# Substitutions in a minibinder against an HMA domain-containing protein

The target is an HMA domain-containing protein.

Target sequence: MQFHLDDMTCGGCARTVTKAIQMIDPTASIVTNPPTRLVQVQTSASEEQIVTALREAGFPPRAQ

Starting binder sequence: SNPSKREVMRMLKEIMHDIGEMIEELEEKRPDERLRRLTRAVDDIVDDIFEELTKMRNGQPVDYERISQLFSRLDDLKDELEDEVEAANQ

Folding the sequences together gives this model.
Amino acid sequence: MQFHLDDMTCGGCARTVTKAIQMIDPTASIVTNPPTRLVQVQTSASEEQIVTALREAGFPPRAQ
Amino acid sequence: SNPSKREVMRMLKEIMHDIGEMIEELEEKRPDERLRRLTRAVDDIVDDIFEELTKMRNGQPVDYERISQLFSRLDDLKDELEDEVEAANQ
Repeated sequence: MQFHLDDMTCGGCARTVTKAIQMIDPTASIVTNPPTRLVQVQTSASEEQIVTALREAGFPPRAQ
Repeated sequence: SNPSKREVMRMLKEIMHDIGEMIEELEEKRPDERLRRLTRAVDDIVDDIFEELTKMRNGQPVDYERISQLFSRLDDLKDELEDEVEAANQ
């Protein structure tokens, strides 16, 4: 699954995003790209769980 | 009073934005062992904050004094990074 996170503007933001997702699924595969504000996630967690975690961390995903 | 999970996340987002920008600037100008040490120290503190956040999520007892101390340590590291950025821009 992939998300566009308008607020993930730098590596510090990307580190926080990564940790927030790992809190839901410690085994998730996560790739962040701050220049494009994209995050790719391979996880057994539901999309809804990941979106909720991102919103709570202050990185609401852009609606499609 | 004790911060909620949302408040801890917000505080963390704000300080990590500032820290992250400084680390990126220093990686371009002075990618040295001191920067690597500071970056590792930041990452370790963030891991410890997420340990308490996980307890909050799971309804387990939370050490709020530890959270306060961890943010104080992040502030100290932020100040150290600010000094390094100023030195790099002389």

All structures and binding effects described here are computational predictions, and only experiments could confirm them.

## The face of helix 1

What does K13T, in the binder's first helix, do to binding? It is predicted to be severely damaging relative to the parent sequence, meaning the best design so far, here the starting one. K13 forms a salt bridge with target D7, hydrogen-bonds to the backbone of target G58 and lies against target F59. Threonine still touches F59 and bonds to the backbone of target A57, but loses D7 and G58, while binder M9 parts from target E56. Lysine's reach and positive charge probably both matter.

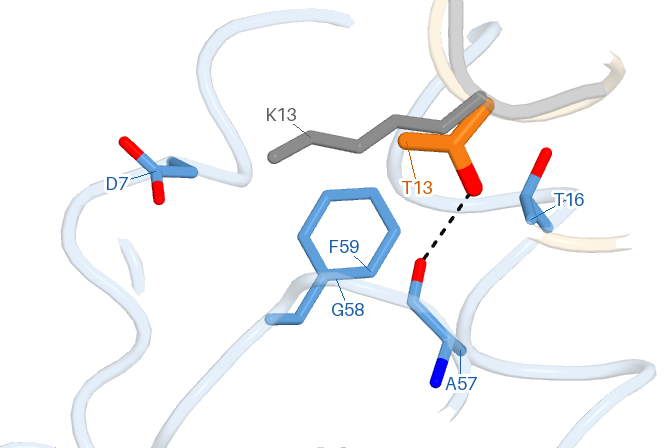
K13T near target D7, A57, G58 and F59, with the old side chain in gray, the new one in orange and target residues in blue. In every panel, a dashed line is a polar contact in that particular model; the text follows the consensus of the predictions, so the two can differ.

How does M16W, a turn further along, compare? It ranks far lower. Binder M16 rests on target G12, whose lack of a side chain lets a neighbor approach the backbone closely. With tryptophan, the binder cannot be placed reliably. The rigid rings may not fit where flexible methionine does.

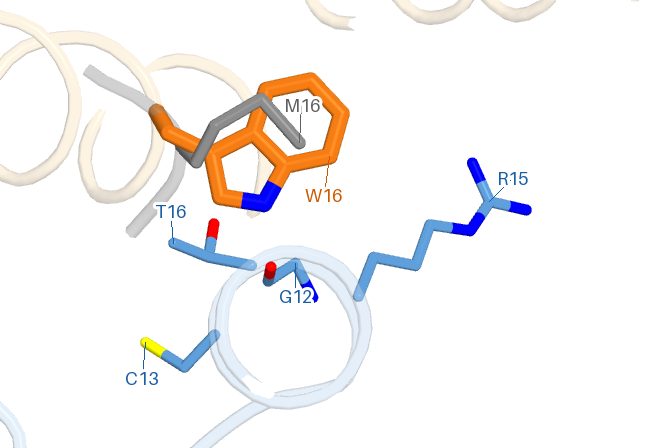
M16W beside target G12, C13, R15 and T16.

What follows when H17E adds an acid to helix 1? The substitution is predicted to diminish binding. Histidine and glutamate both touch target C13, but binder K13 loses its hydrogen bond to target G58. One possibility is that the new negative charge draws the lysine, a turn away, out of position.

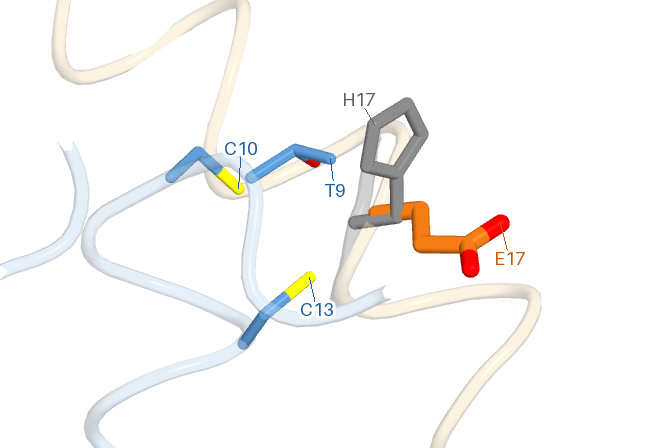
H17E with target T9, C10 and C13.

## Position 50 on helix 2

How does the design fare with F50E, which trades a ring for a carboxylate? The predicted effect is strongly deleterious. Binder F50 lies against K19, A20 and M23 on a target helix, whereas the glutamate design yields no dependable bound structure. Although K19 is positive, its carbon chain and the other two residues offer a largely nonpolar surface, where burying a charge is probably costly.

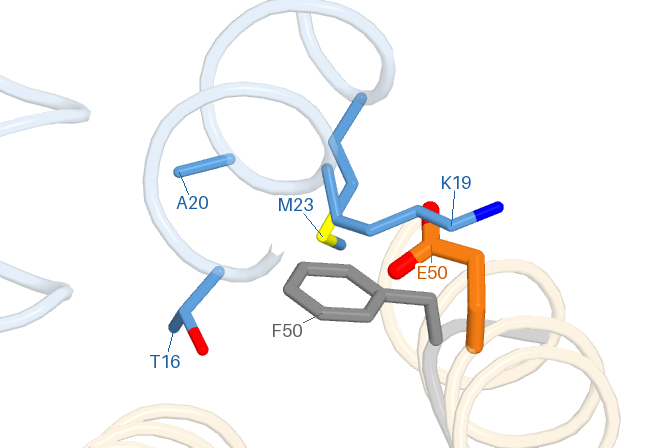
F50E facing target T16, K19, A20 and M23.

## Charged positions along helix 1

Does reversing a charge with E21R change the ranking? No, it is predicted to be neutral, and the starting design remains the parent sequence. Binder E21 touches C10 in a target loop, and arginine only grazes it. That contact apparently contributes little.

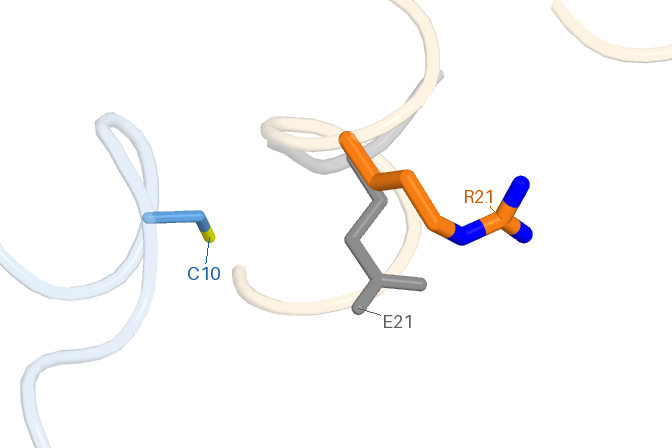
E21R next to target C10.

What about lysine at the same position, E21K? This is predicted to be tolerated, without a gain, and is not kept. Lysine lies against target C10 as glutamate does, suggesting that the sign of the charge matters little here.

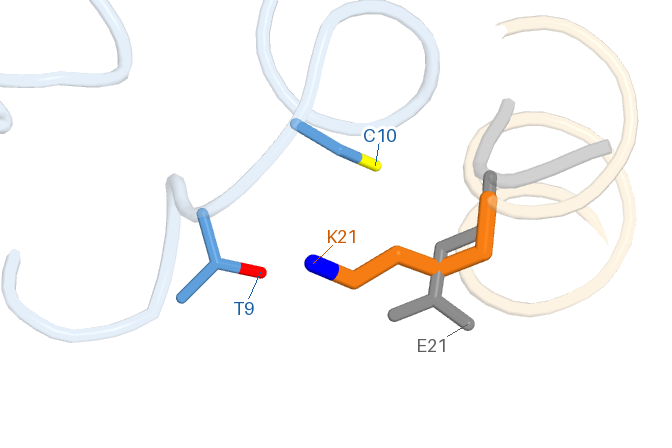
E21K near target T9 and C10.

What does the same reversal do one turn later, as E24K? The design ranks lower. Binder E24 touches target C10 and hydrogen-bonds to the backbone of target G11, while lysine finds no lasting contact. G11 begins a helix, where exposed backbone NH groups favor a negatively charged acceptor, a role lysine cannot fill.

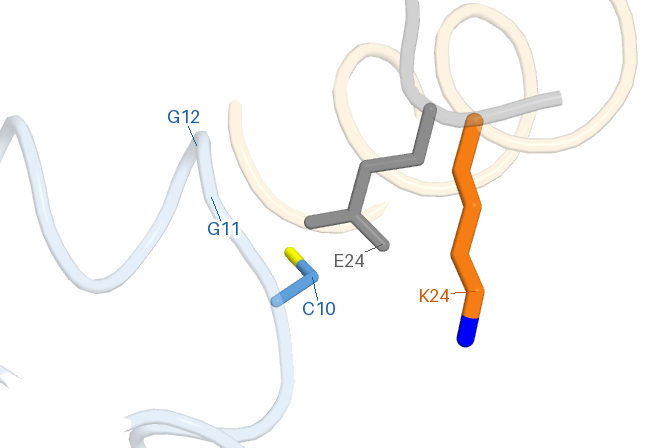
E24K alongside target C10, G11 and G12.

What happens when K13G removes a side chain altogether? Predicted binding diminishes sharply. Lysine's contacts with target D7, G58 and F59 disappear, and glycine merely brushes target A57. The binder also shifts: its F50 gains target T16, but its M9 loses target E56 and its E24 loses target C10 and G11. Together with K13T, this suggests that lysine is an anchor, though glycine may also loosen the helix.

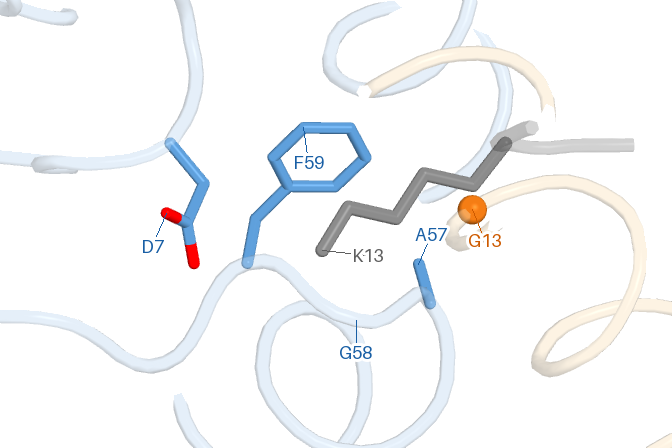
K13G with target D7, A57, G58 and F59.

How does the nonpolar substitution E21L rank? It comes out about level with the parent sequence, which stays in place. Leucine makes only glancing contact with target C10, which glutamate rests against. With acidic, basic and nonpolar residues ranking alike, binder position 21 appears permissive.

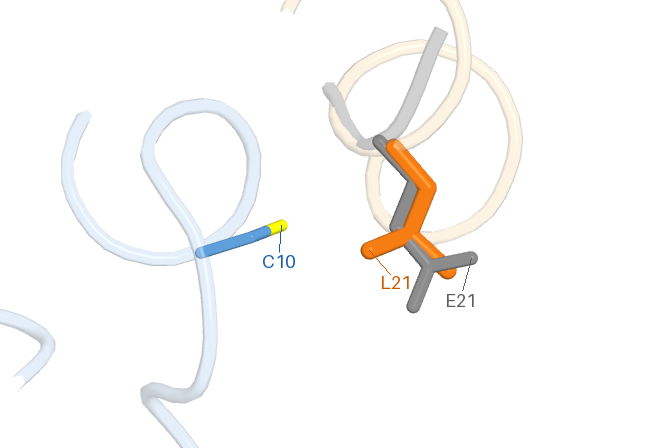
E21L beside target C10.

## Helix 3 and the late turns of helix 1

What is the effect of lengthening an acid in helix 3 with D75E? The prediction is neutral, and the substitution is not carried forward. Neither side chain has a persistent contact with the target, so an extra methylene group presumably changes little at the interface.

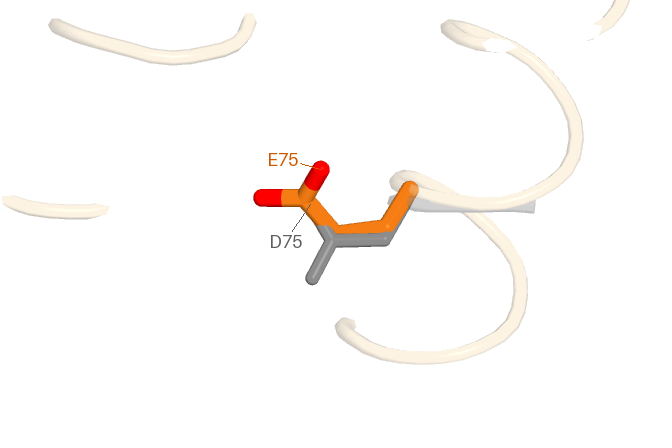
D75E on the binder, with no target residue near enough to show.

Back in helix 1, what comes of E24W? It is predicted to be highly damaging. Glutamate's contact with target C10 and hydrogen bond to target G11 are lost, and tryptophan settles on nothing in their place. Its ring cannot stand in for a carboxylate as an acceptor, and its bulk may explain why it fares worse than lysine.

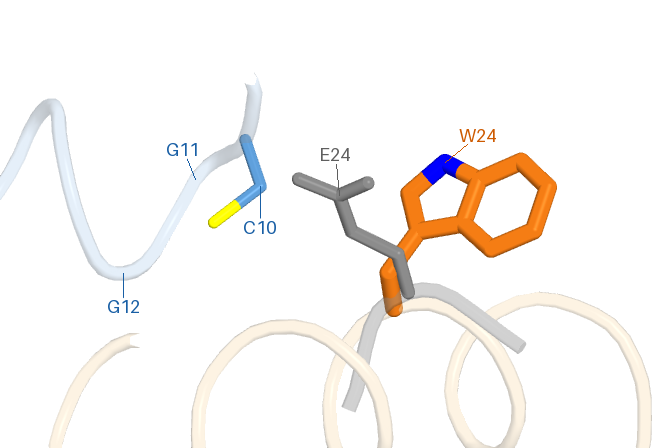
E24W near target C10, G11 and G12.

## Positions 50 and 20, opposite the target helix

How does F50L, which keeps this helix 2 position hydrophobic, compare? It ranks far below the parent sequence. Leucine retains target K19 and M23 but misses target A20. Binder V46 now touches K19, while binder R57 loses target I24. Nonpolar character alone seems insufficient, and the broad, flat ring probably covers this surface better.

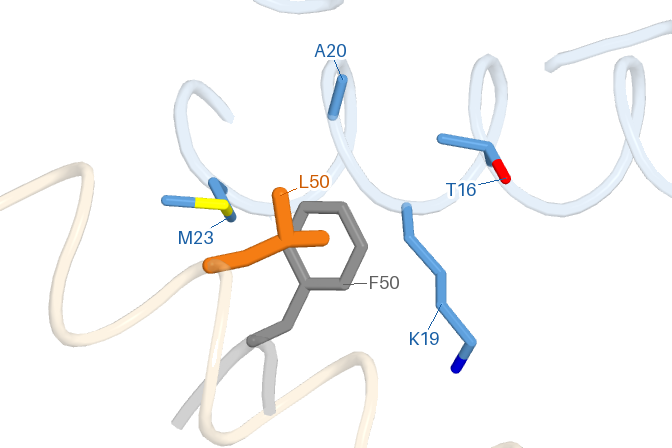
F50L opposite target T16, K19, A20 and M23.

And the unbranched, flexible side chain of F50M? It is predicted to diminish binding greatly. Methionine likewise keeps target K19 and M23 without reaching A20. Binder L12 gains target T16 and binder L53 gains target M23, while binder M9 loses target E56. The added contacts apparently do not make up for the ring.

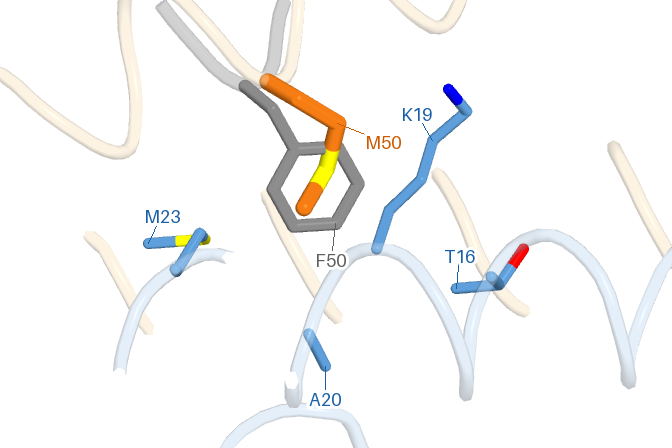
F50M with target T16, K19, A20 and M23.

What results when G20I gives a helix 1 glycine a side chain? The substitution is predicted to be very deleterious. Binder G20 only skims target C10 and G12, and the isoleucine design has no trustworthy modelled placement. Glycine's value may lie in the room it leaves, since a branched side chain could hold the two backbones apart.

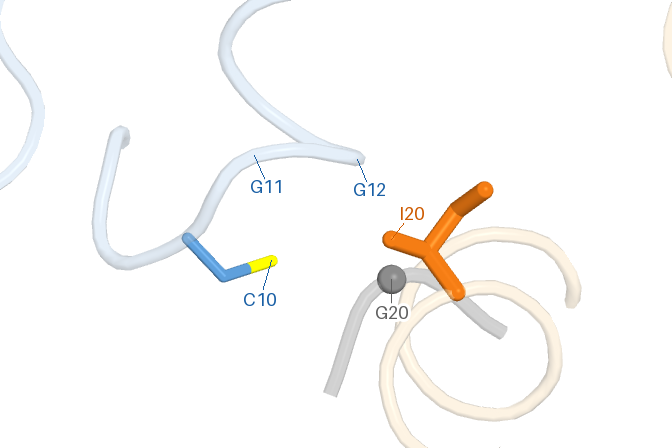
G20I facing target C10, G11 and G12.

## Along helix 2

How does exchanging an acid for its amide, D43N, affect the design? It is predicted to boost binding, and this design becomes the parent sequence. Binder D43 forms a salt bridge with target R15, whereas asparagine simply rests against it. R15 now pairs with binder D47, which keeps its bridge to target K19, and binder F50 gains target T16. Removing one of two neighboring acids may free the arginine to take a better-placed partner.

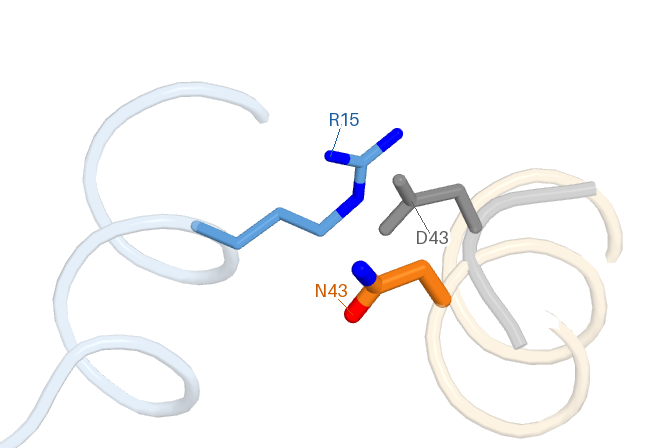
D43N next to target R15.

With N43 in place, what does F50M do? It again ranks far lower. In this parent sequence, F50 covers target T16, K19 and A20, while methionine touches target K19 and M23. New contacts of binder H17 with target C13 and binder L53 with target M23 do not rescue the design. The preference for phenylalanine holds in both backgrounds.

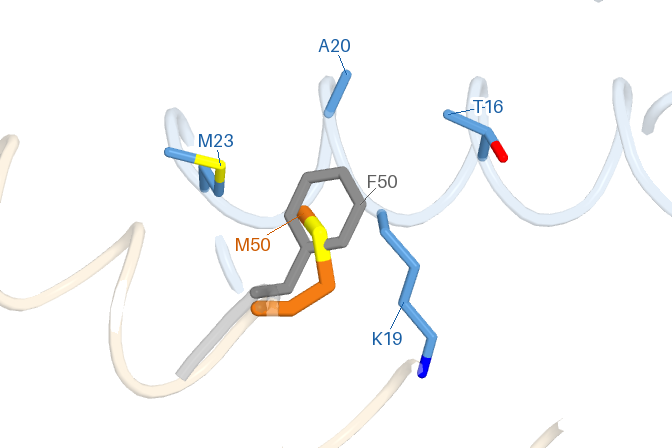
F50M near target T16, K19, A20 and M23.

## Position 24 on helix 1

Where does E24R rank against the new parent sequence? It ranks lower and is dropped. Arginine gives up the contact with target C10 and the hydrogen bond to target G11, making only a faint approach to target T9. Lysine, tryptophan and arginine all lose that bond and all rank lower, which supports a need for an acceptor here.

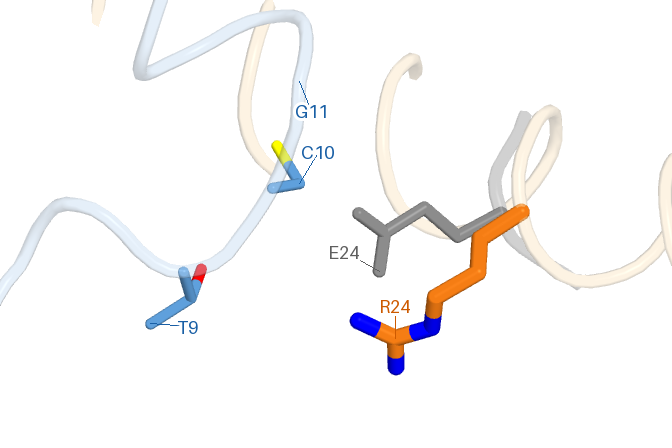
E24R beside target T9, C10 and G11.

## Position 57 on helix 2

What does exchanging one base for another, R57K, achieve? It is predicted to be tolerated but no better, so the parent sequence stands. Binder R57 lies against target M23 and I24, while lysine touches only M23. The I24 contact therefore looks dispensable.

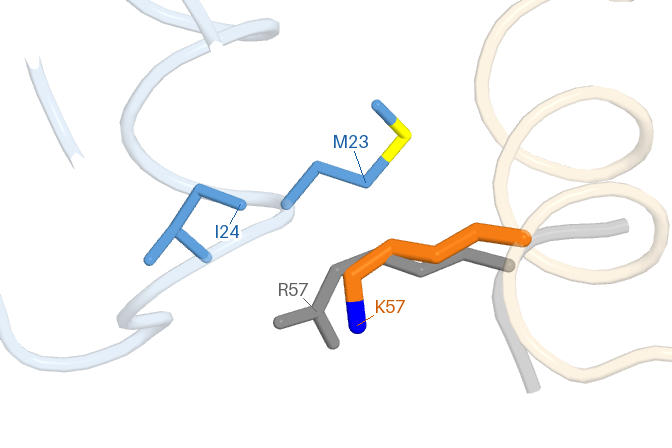
R57K with target M23 and I24.

How does R57H, which puts a small ring there, compare? It is predicted to be advantageous and is carried forward. Histidine keeps target M23 and loses target I24, just as lysine does, so the contacts do not explain the gain. A compact, mostly uncharged ring might suit this nonpolar patch better than a long, charged chain.

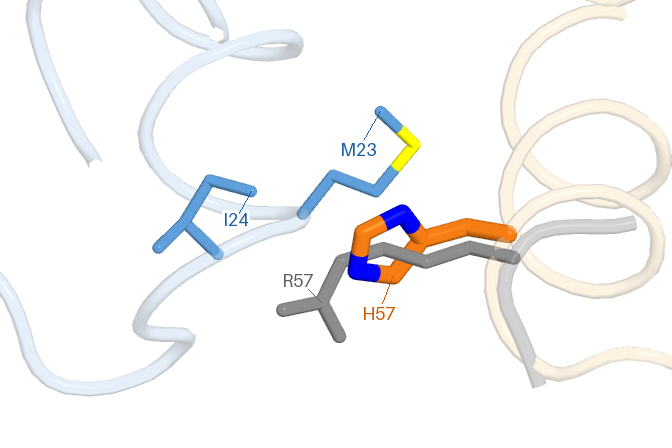
R57H beside target M23 and I24.

## The whole interface

The best design is D43N/R57H, which ranks far higher than the starting sequence and has a confidently predicted interface.

Final binder sequence: SNPSKREVMRMLKEIMHDIGEMIEELEEKRPDERLRRLTRAVNDIVDDIFEELTKMHNGQPVDYERISQLFSRLDDLKDELEDEVEAANQ

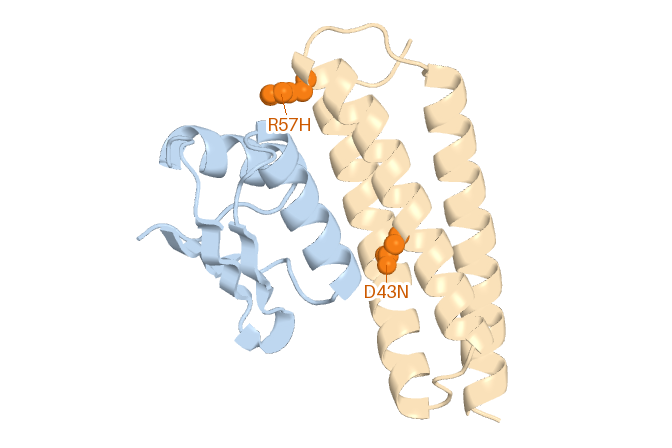
The final complex, with the target in pale blue, the binder in pale orange and the D43N/R57H side chains as orange spheres.

On binder helix 1, the predictions favor lysine at 13 to reach target D7 and the G58 backbone, and glutamate at 24 to accept a hydrogen bond from target G11. Near target G12, they favor flexible methionine at 16 and glycine at 20. Binder K5 pairs with target E56, and binder M9 lies against target M23, E56 and A57, although no substitution tests either position.

On helix 2, they favor phenylalanine at 50, spread across target T16, K19 and A20. Neutral asparagine is preferred to aspartate at 43, with binder D47 bridging target R15 and K19. Histidine is preferred at 57, against target M23.

The changes to avoid, according to the predictions, are shortening binder K13, adding bulk at 16 or 20, placing glutamate at 17, putting a base or tryptophan at 24, and replacing F50, even with leucine or methionine. Binder positions 21 and 75 appear indifferent to the substitutions tried.